# Substitutions in a minibinder against a Rap1a immunity protein

The target is a Rap1a immunity protein domain-containing protein from Hyphomicrobiales.

Target sequence: MEISLLILTAATSGAEAQPATAKIVGLGATRCSQFSSDVQSNPAVRRDYLAWAQGYMSGILVGRPAGTDTGLDLNPPTFGLLTQLKFLEDHCAGNPSQDFSDAVEALYGRLRKEGRT

Starting binder: SITREEALERLREMAEELAEEEDLNVETQYAAFEGYLNVIGPGPEYDDSDEFFEEIRRRISPSIRELFERL

Modelled complex:
Amino acid sequence: MEISLLILTAATSGAEAQPATAKIVGLGATRCSQFSSDVQSNPAVRRDYLAWAQGYMSGILVGRPAGTDTGLDLNPPTFGLLTQLKFLEDHCAGNPSQDFSDAVEALYGRLRKEGRT
Amino acid sequence: SITREEALERLREMAEELAEEEDLNVETQYAAFEGYLNVIGPGPEYDDSDEFFEEIRRRISPSIRELFERL
């Protein structure tokens, strides 16, 4: 089925990948289906989820080797925060069994593509 | 060095200070810090220096104000 996560974690272990921090803490651990439900029932939480996403992506960027993604804009005018929120909502609607952090990883990839143009 | 739990507690204290100073929602600010820590500090022990936490504050805090203005 889906094996992209197994490649990223080096060892092939289904749901039990074994990095030192195997479990995301906080909003990123929320199931996508629950994120979609939360936003529908209380739109104000979109702020918290987007804040978590921005913090998480900032961490990814800072952790890149020198020369990789250097200067990447995580809030470009061509893909602003409201567009990013829609991306996350659309991703989770299409992938209800993933975690919110998986949607954020996808968003980071989308912003990388945006920055190449 | 400190544990993840201790680091998260420091981040909550920072969020509370910022909310008082900037009239921001504590939970929103804490969410941003928590997201960041998940990546830059995988544990089990974290840097406990003031410089480490002040850099998190400086890097993350401005984008949160923008979120409130746009949402």

All structures and effects on binding described here come from computation rather than measurement.

## 1. Variant I40L, R70K

What happens when the starting binder takes I40L in helix 2 and R70K in helix 3?

Result: The variant is predicted to bind about as well as the start. Leu40 gives up the contact Ile40 makes with target Gly59, while Lys70, like arginine, only grazes target Leu82. New contacts, including binder Arg4 against target Val25, may compensate. The start remains the running best.

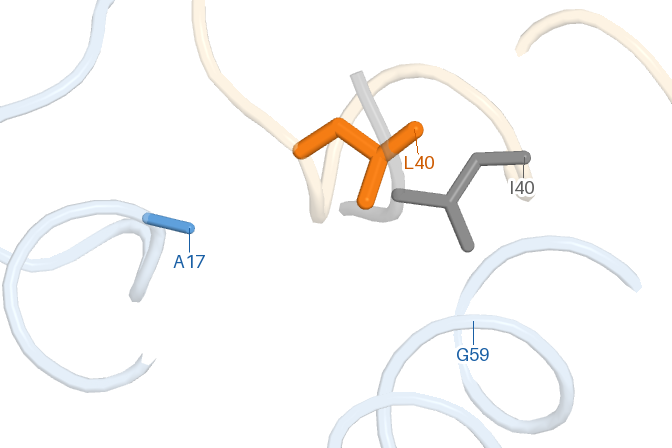
I40L near target Ala17 and Gly59, with the old side chain gray, the new one orange and target residues blue. In every panel, a dashed line is a polar contact in that particular model; the text counts only contacts that most of the models share.

## 2. Variant I40K, L67I

How does I40K fare alongside L67I in helix 3?

Result: The pair is computed to be favorable. Ile67 keeps target Leu50 and Ala51 as partners but trades Leu81 for Arg47. Lys40 leaves target Gly59 and brushes Val62, and binder Ser63 gains a hydrogen bond to target Gln54. Isoleucine's branching may suit this largely nonpolar patch, though neither substitution is isolated. Both enter the running best.

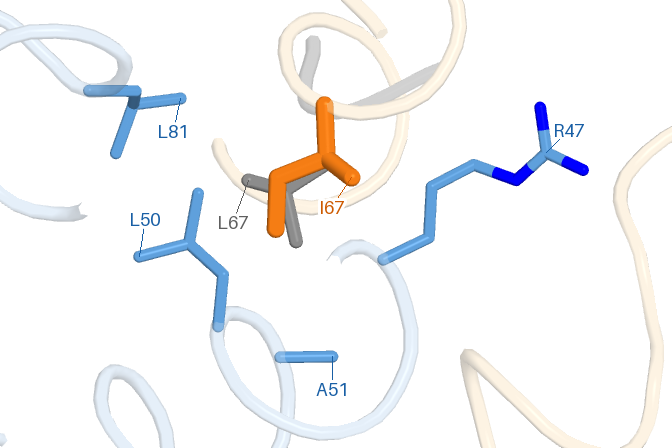
L67I with target Arg47, Leu50, Ala51 and Leu81.

## 3. Variant Y36V

What does Y36V, in helix 2, do to binding?

Result: A far weaker binder is expected. Val36 retains the backbone hydrogen bond to target Gly55 but cannot reach Ser58 and Gly59 as Tyr36 does. Glycines leave the surface of this target helix open, and a broad ring probably covers it better than a short branch. Tyr36 stays.

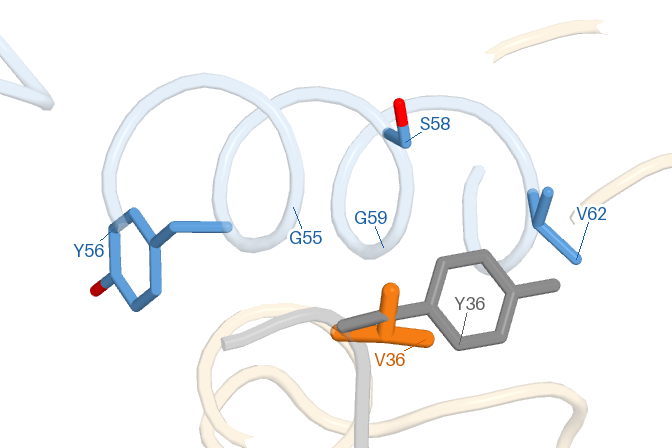
Y36V with target Gly55, Ser58 and Gly59.

## 4. Variant Q29V

What follows from making a polar position in helix 2 nonpolar with Q29V?

Result: This variant is predicted to bind far better and becomes the running best. Neither Gln29 nor Val29 makes lasting contact with the target. Elsewhere, binder Arg4 gains a hydrogen bond to the backbone of target Lys23, while binder Val39 and Ile64 lose some packing. These contacts do not explain so large a gain.

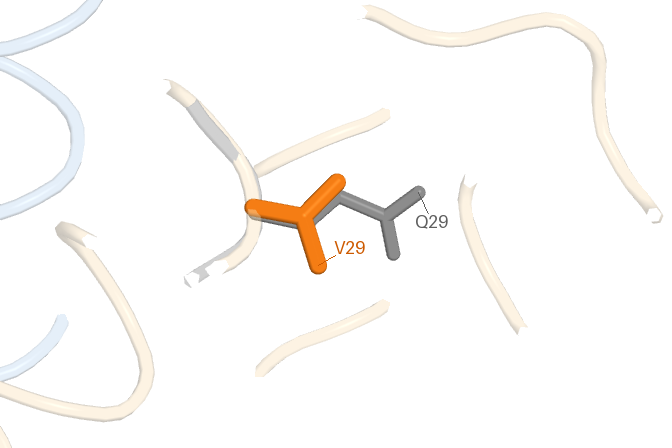
Q29V, with no target residue near enough to draw.

## 5. Variant R70V

How does the design respond to R70V, near the end of helix 3?

Result: The substitution is computed to be roughly neutral. Val70 rests against target Leu81 and Leu82, where Arg70 only skims Leu82, and binder Val39 and Lys40 add packing. Valine is a reasonable partner for leucines, but extra contact need not improve a prediction. The running best keeps Arg70.

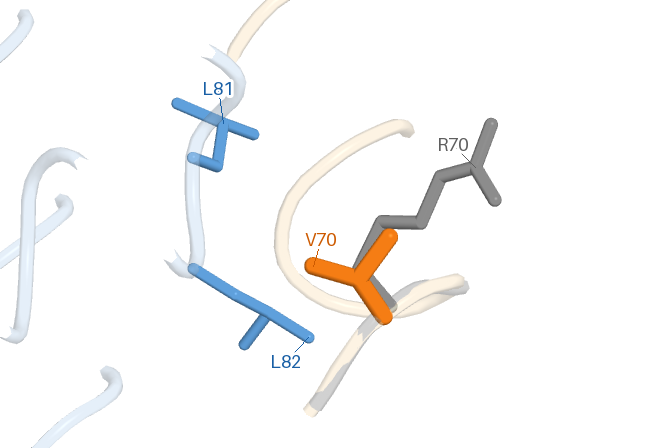
R70V with target Leu81 and Leu82.

## 6. Variant E34D, I67K

What is the effect of E34D in helix 2 combined with I67K in helix 3?

Result: Much worse binding is predicted, and the binder sits differently on the target. Lys67 loses the hold of Ile67 on target Arg47, Leu50 and Ala51. Where Glu34 lies against target Val25 and Gly26, Asp34 meets Ile24 and Tyr56 and hydrogen-bonds to the Val25 backbone. A positive charge beside target Arg47 is a plausible cause, but the shortened acid may contribute. Neither is kept.

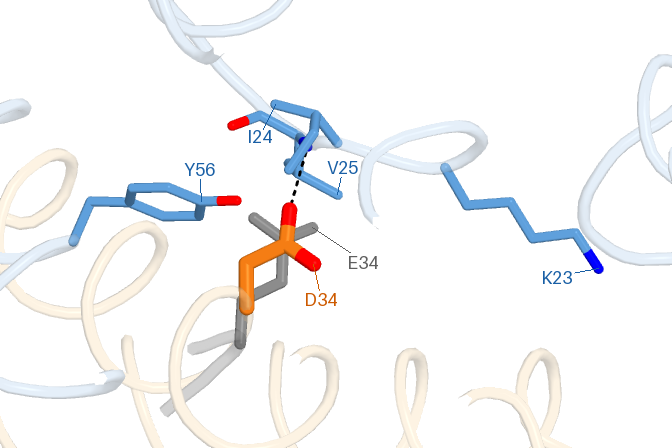
E34D with target Lys23, Ile24, Val25 and Tyr56, the old binder laid onto the new pose.

## 7. Variant R4K, I67L

How do two conservative substitutions, R4K in helix 1 and I67L in helix 3, compare with the running best?

Result: The variant is expected to be a weaker binder and is set aside. Lys4 still touches target Val25 but lacks arginine's hydrogen bond to the Lys23 backbone. Leu67 shifts from target Arg47 back to Leu81. Together with variant 2, this suggests a preference for Ile67, although both comparisons include a second substitution.

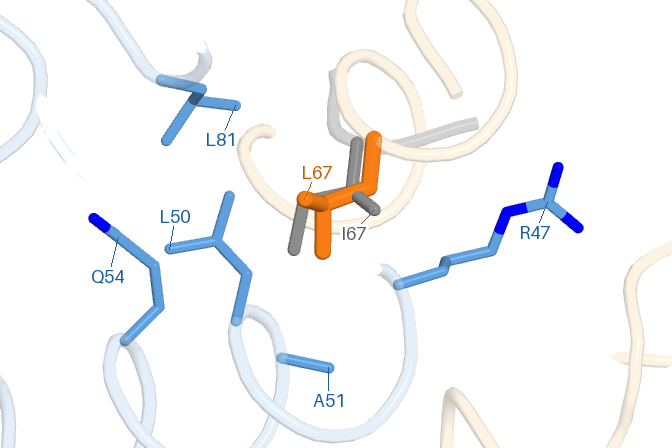
I67L with target Arg47, Leu50, Ala51 and Leu81.

## 8. Variant E34H

What happens when E34H replaces the acid in helix 2 with a ring?

Result: The substitution is computed to be unfavorable. His34 stays against target Val25 and hydrogen-bonds to Trp52, but loses Gly26. Binder Arg4 and Thr28 each lose a hydrogen bond, and binder Ala31 parts from target Trp52. The rigid ring may disturb its neighbors more than a flexible chain does. Glu34 stays.

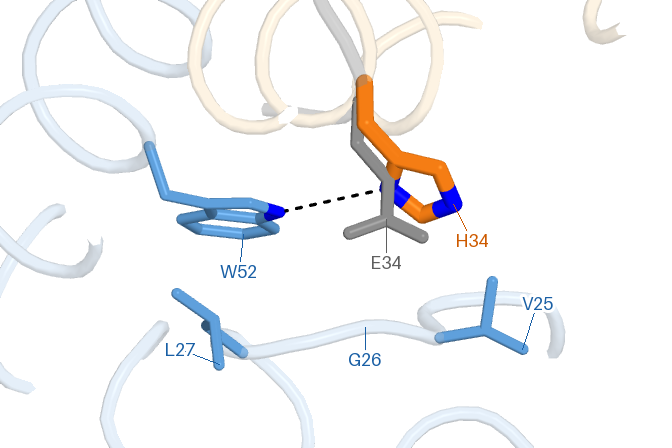
E34H with target Val25, Gly26, Leu27 and Trp52.

## 9. Variant N38Y, L71D

What comes of pairing N38Y in helix 2 with L71D at the binder's C-terminus?

Result: The pair is predicted to bind far worse, and both are dropped. Tyr38 reaches target Gly28 and Trp52 but forfeits the hydrogen bond from Asn38 to the target's Val25 backbone. Asp71 forms a salt bridge with target Arg47, yet abandons the target's Leu82 and Leu85. An exposed ion pair may be poor payment for hydrophobic packing, though either substitution could be responsible.

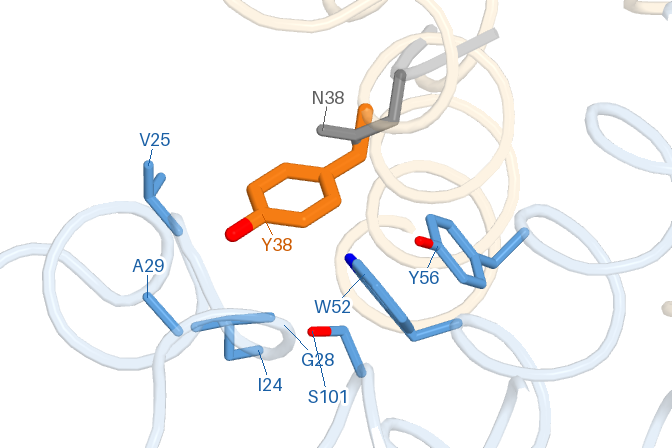
N38Y with target Val25, Gly28, Trp52 and Tyr56.

## 10. Variant R59E

What does reversing a charge in helix 3 with R59E do?

Result: The reversal is computed to be strongly unfavorable. Glu59 lies against target Val62 just as Arg59 does, so the contacts leave the result unexplained. Adding negative charge to an already acidic binder is one possible cause. The running best retains Arg59.

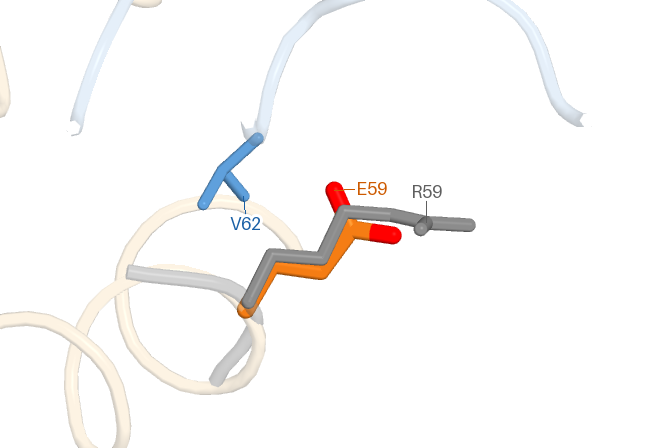
R59E with target Val62, the old binder laid onto the new pose.

## 11. Variant I60M

How does the neighboring substitution in helix 3, I60M, fare?

Result: A stronger binder is expected. Binder Ile60 makes only glancing contact with target Gly55 and Ser58, whereas Met60 settles against Gln54 and Gly55. The longer, unbranched chain probably reaches this shallow surface more easily, even though binder Ser63 loses its hydrogen bond to target Gln54. Met60 joins the running best.

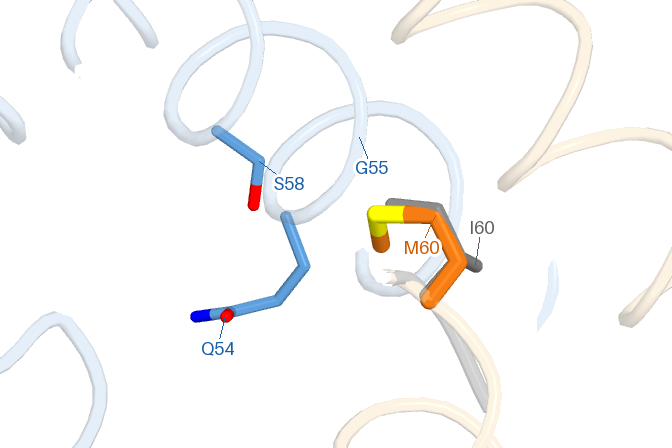
I60M with target Gln54, Gly55 and Ser58.

## 12. Variant G35Y

What happens when G35Y adds an aromatic side chain to helix 2?

Result: The variant is predicted to bind far worse. It cannot be placed reliably on the target, so its contacts are unknown. Binder Gly35 sits close to target Trp52, Gly55 and Tyr56, and there is probably no room for a ring between the helices. Gly35 stays.

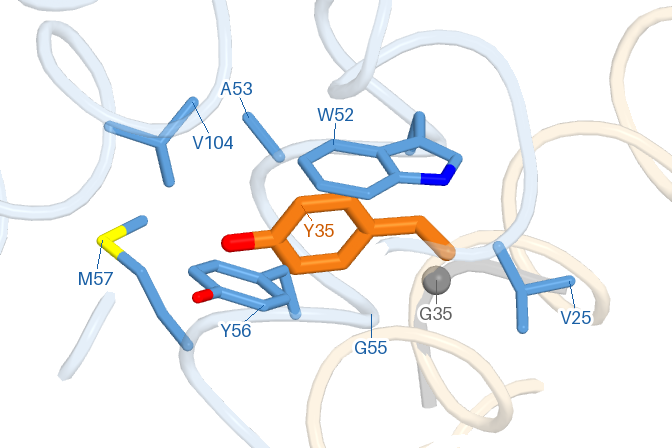
G35Y with target Trp52, Gly55 and Tyr56, the variant laid onto the earlier design's pose.

## 13. Variant V39G, S63T

What is the effect of V39G in helix 2 together with S63T in helix 3?

Result: This is expected to be a much weaker binder, and neither substitution is adopted. In the running best, Val39 rests on target Gly59 and Ser63 lightly touches target Gln54. The variant has no dependable bound structure, so contacts cannot show whether removing one side chain or branching the other is to blame.

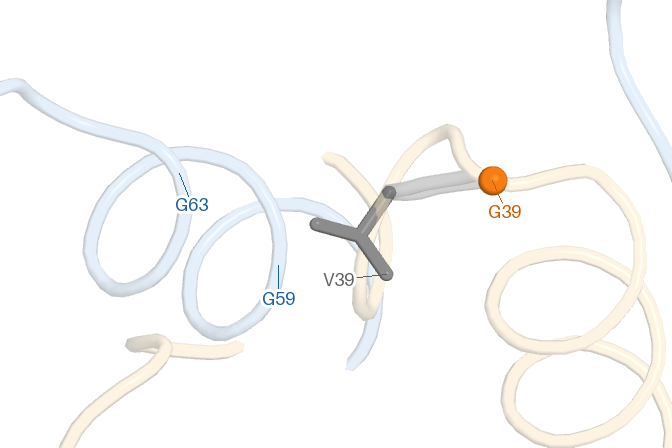
V39G with target Gly59 and Gly63, the variant laid onto the earlier design's pose.

## 14. Variant V39G, K40I

What is the effect of V39G together with its helix 2 neighbor K40I?

Result: The variant is predicted to bind better and becomes the running best. Gly39 forms a backbone hydrogen bond with target Ile60. Ile40, replacing a lysine with no lasting partner, takes over the contact with target Gly59. Binder Glu34 also gains hydrogen bonds to target Trp52 and the Leu27 backbone. Glycine may let the helices approach while isoleucine supplies the packing. The loss in variant 13 could therefore reflect Thr63, or Gly39 without Ile40.

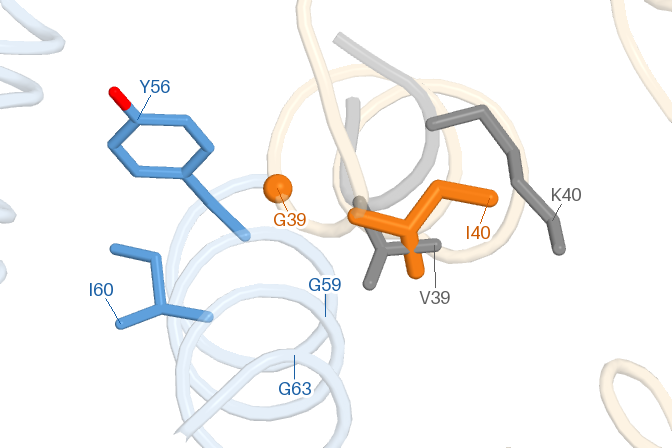
V39G and K40I with target Tyr56, Gly59, Ile60 and Gly63.

## 15. Variant A31E

How does the design respond to A31E in helix 2?

Result: The substitution is computed to be highly unfavorable. Ala31 nestles against target Asp48 and Trp52, while Glu31 holds neither, and binder Arg4 loses target Lys23 and Val25. Glutamate is probably too large here and may be repelled by Asp48. Ala31 stays.

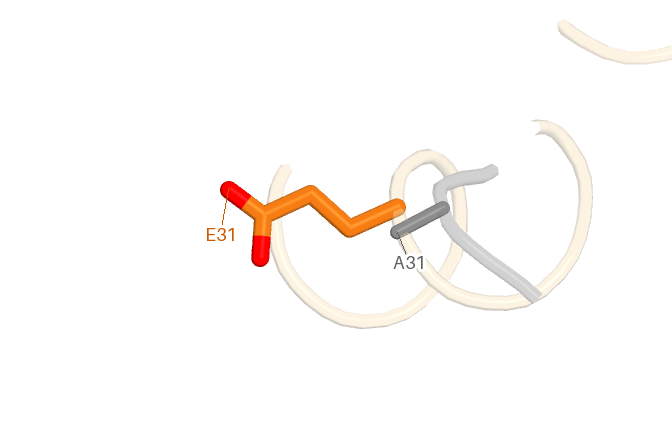
A31E, the old binder laid onto the new pose, with no target residue near enough to draw.

## 16. Variant E34Q

What follows when E34Q turns the acid in helix 2 into an amide?

Result: Predicted binding is essentially unchanged. Gln34 gives up the hydrogen bonds to target Leu27 and Trp52 and leans on Val25 instead, as does binder Asn38. Neither the charge nor those bonds appear essential. The running best keeps Glu34.

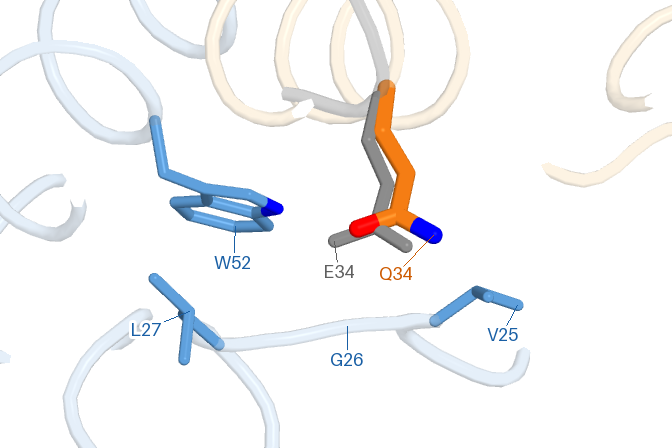
E34Q with target Val25, Gly26, Leu27 and Trp52.

## What the predictions favor

Variant 14 is the best overall and is predicted to bind far better than the start, with a confidently modelled interface. It carries Q29V, V39G, I60M and L67I, with position 40 back at isoleucine.

Final binder: SITREEALERLREMAEELAEEEDLNVETVYAAFEGYLNGIGPGPEYDDSDEFFEEIRRRMSPSIREIFERL

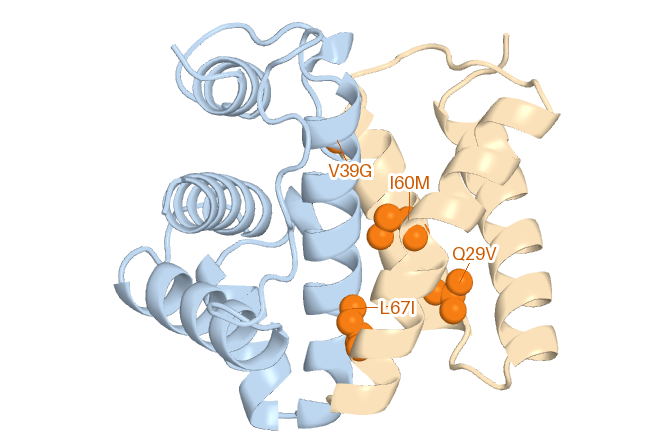
The final complex, with the target pale blue, the binder pale orange and side chains that differ from the start as orange spheres.

The predictions favor a close fit between binder helix 2 and the target helix bearing Trp52, Gly55 and Gly59. On the binder, that means small residues at 31 and 35, a broad ring at 36, and Gly39 when Ile40 accompanies it. Binder Arg4 and Asn38 hydrogen-bond to the target's loop backbone at Lys23 and Val25, and binder Thr28 to target Asp48, although none is tested alone. Position 34 accepts glutamate or glutamine.

From helix 3 and the tail, the predictions favor nonpolar side chains: Met60 against target Gln54 and Gly55 and, on the evidence of paired substitutions, Ile67 and Leu71 around target Arg47 and Leu50. Binder Val29 and Arg59 are strongly preferred to the alternatives tried, for reasons the contacts do not reveal.

The changes to avoid in the binder are bulk at 35, a short side chain at 36, histidine at 34 and glutamate at 31 or 59. Charges at 67 and 71 are also suspect, even where a salt bridge can form.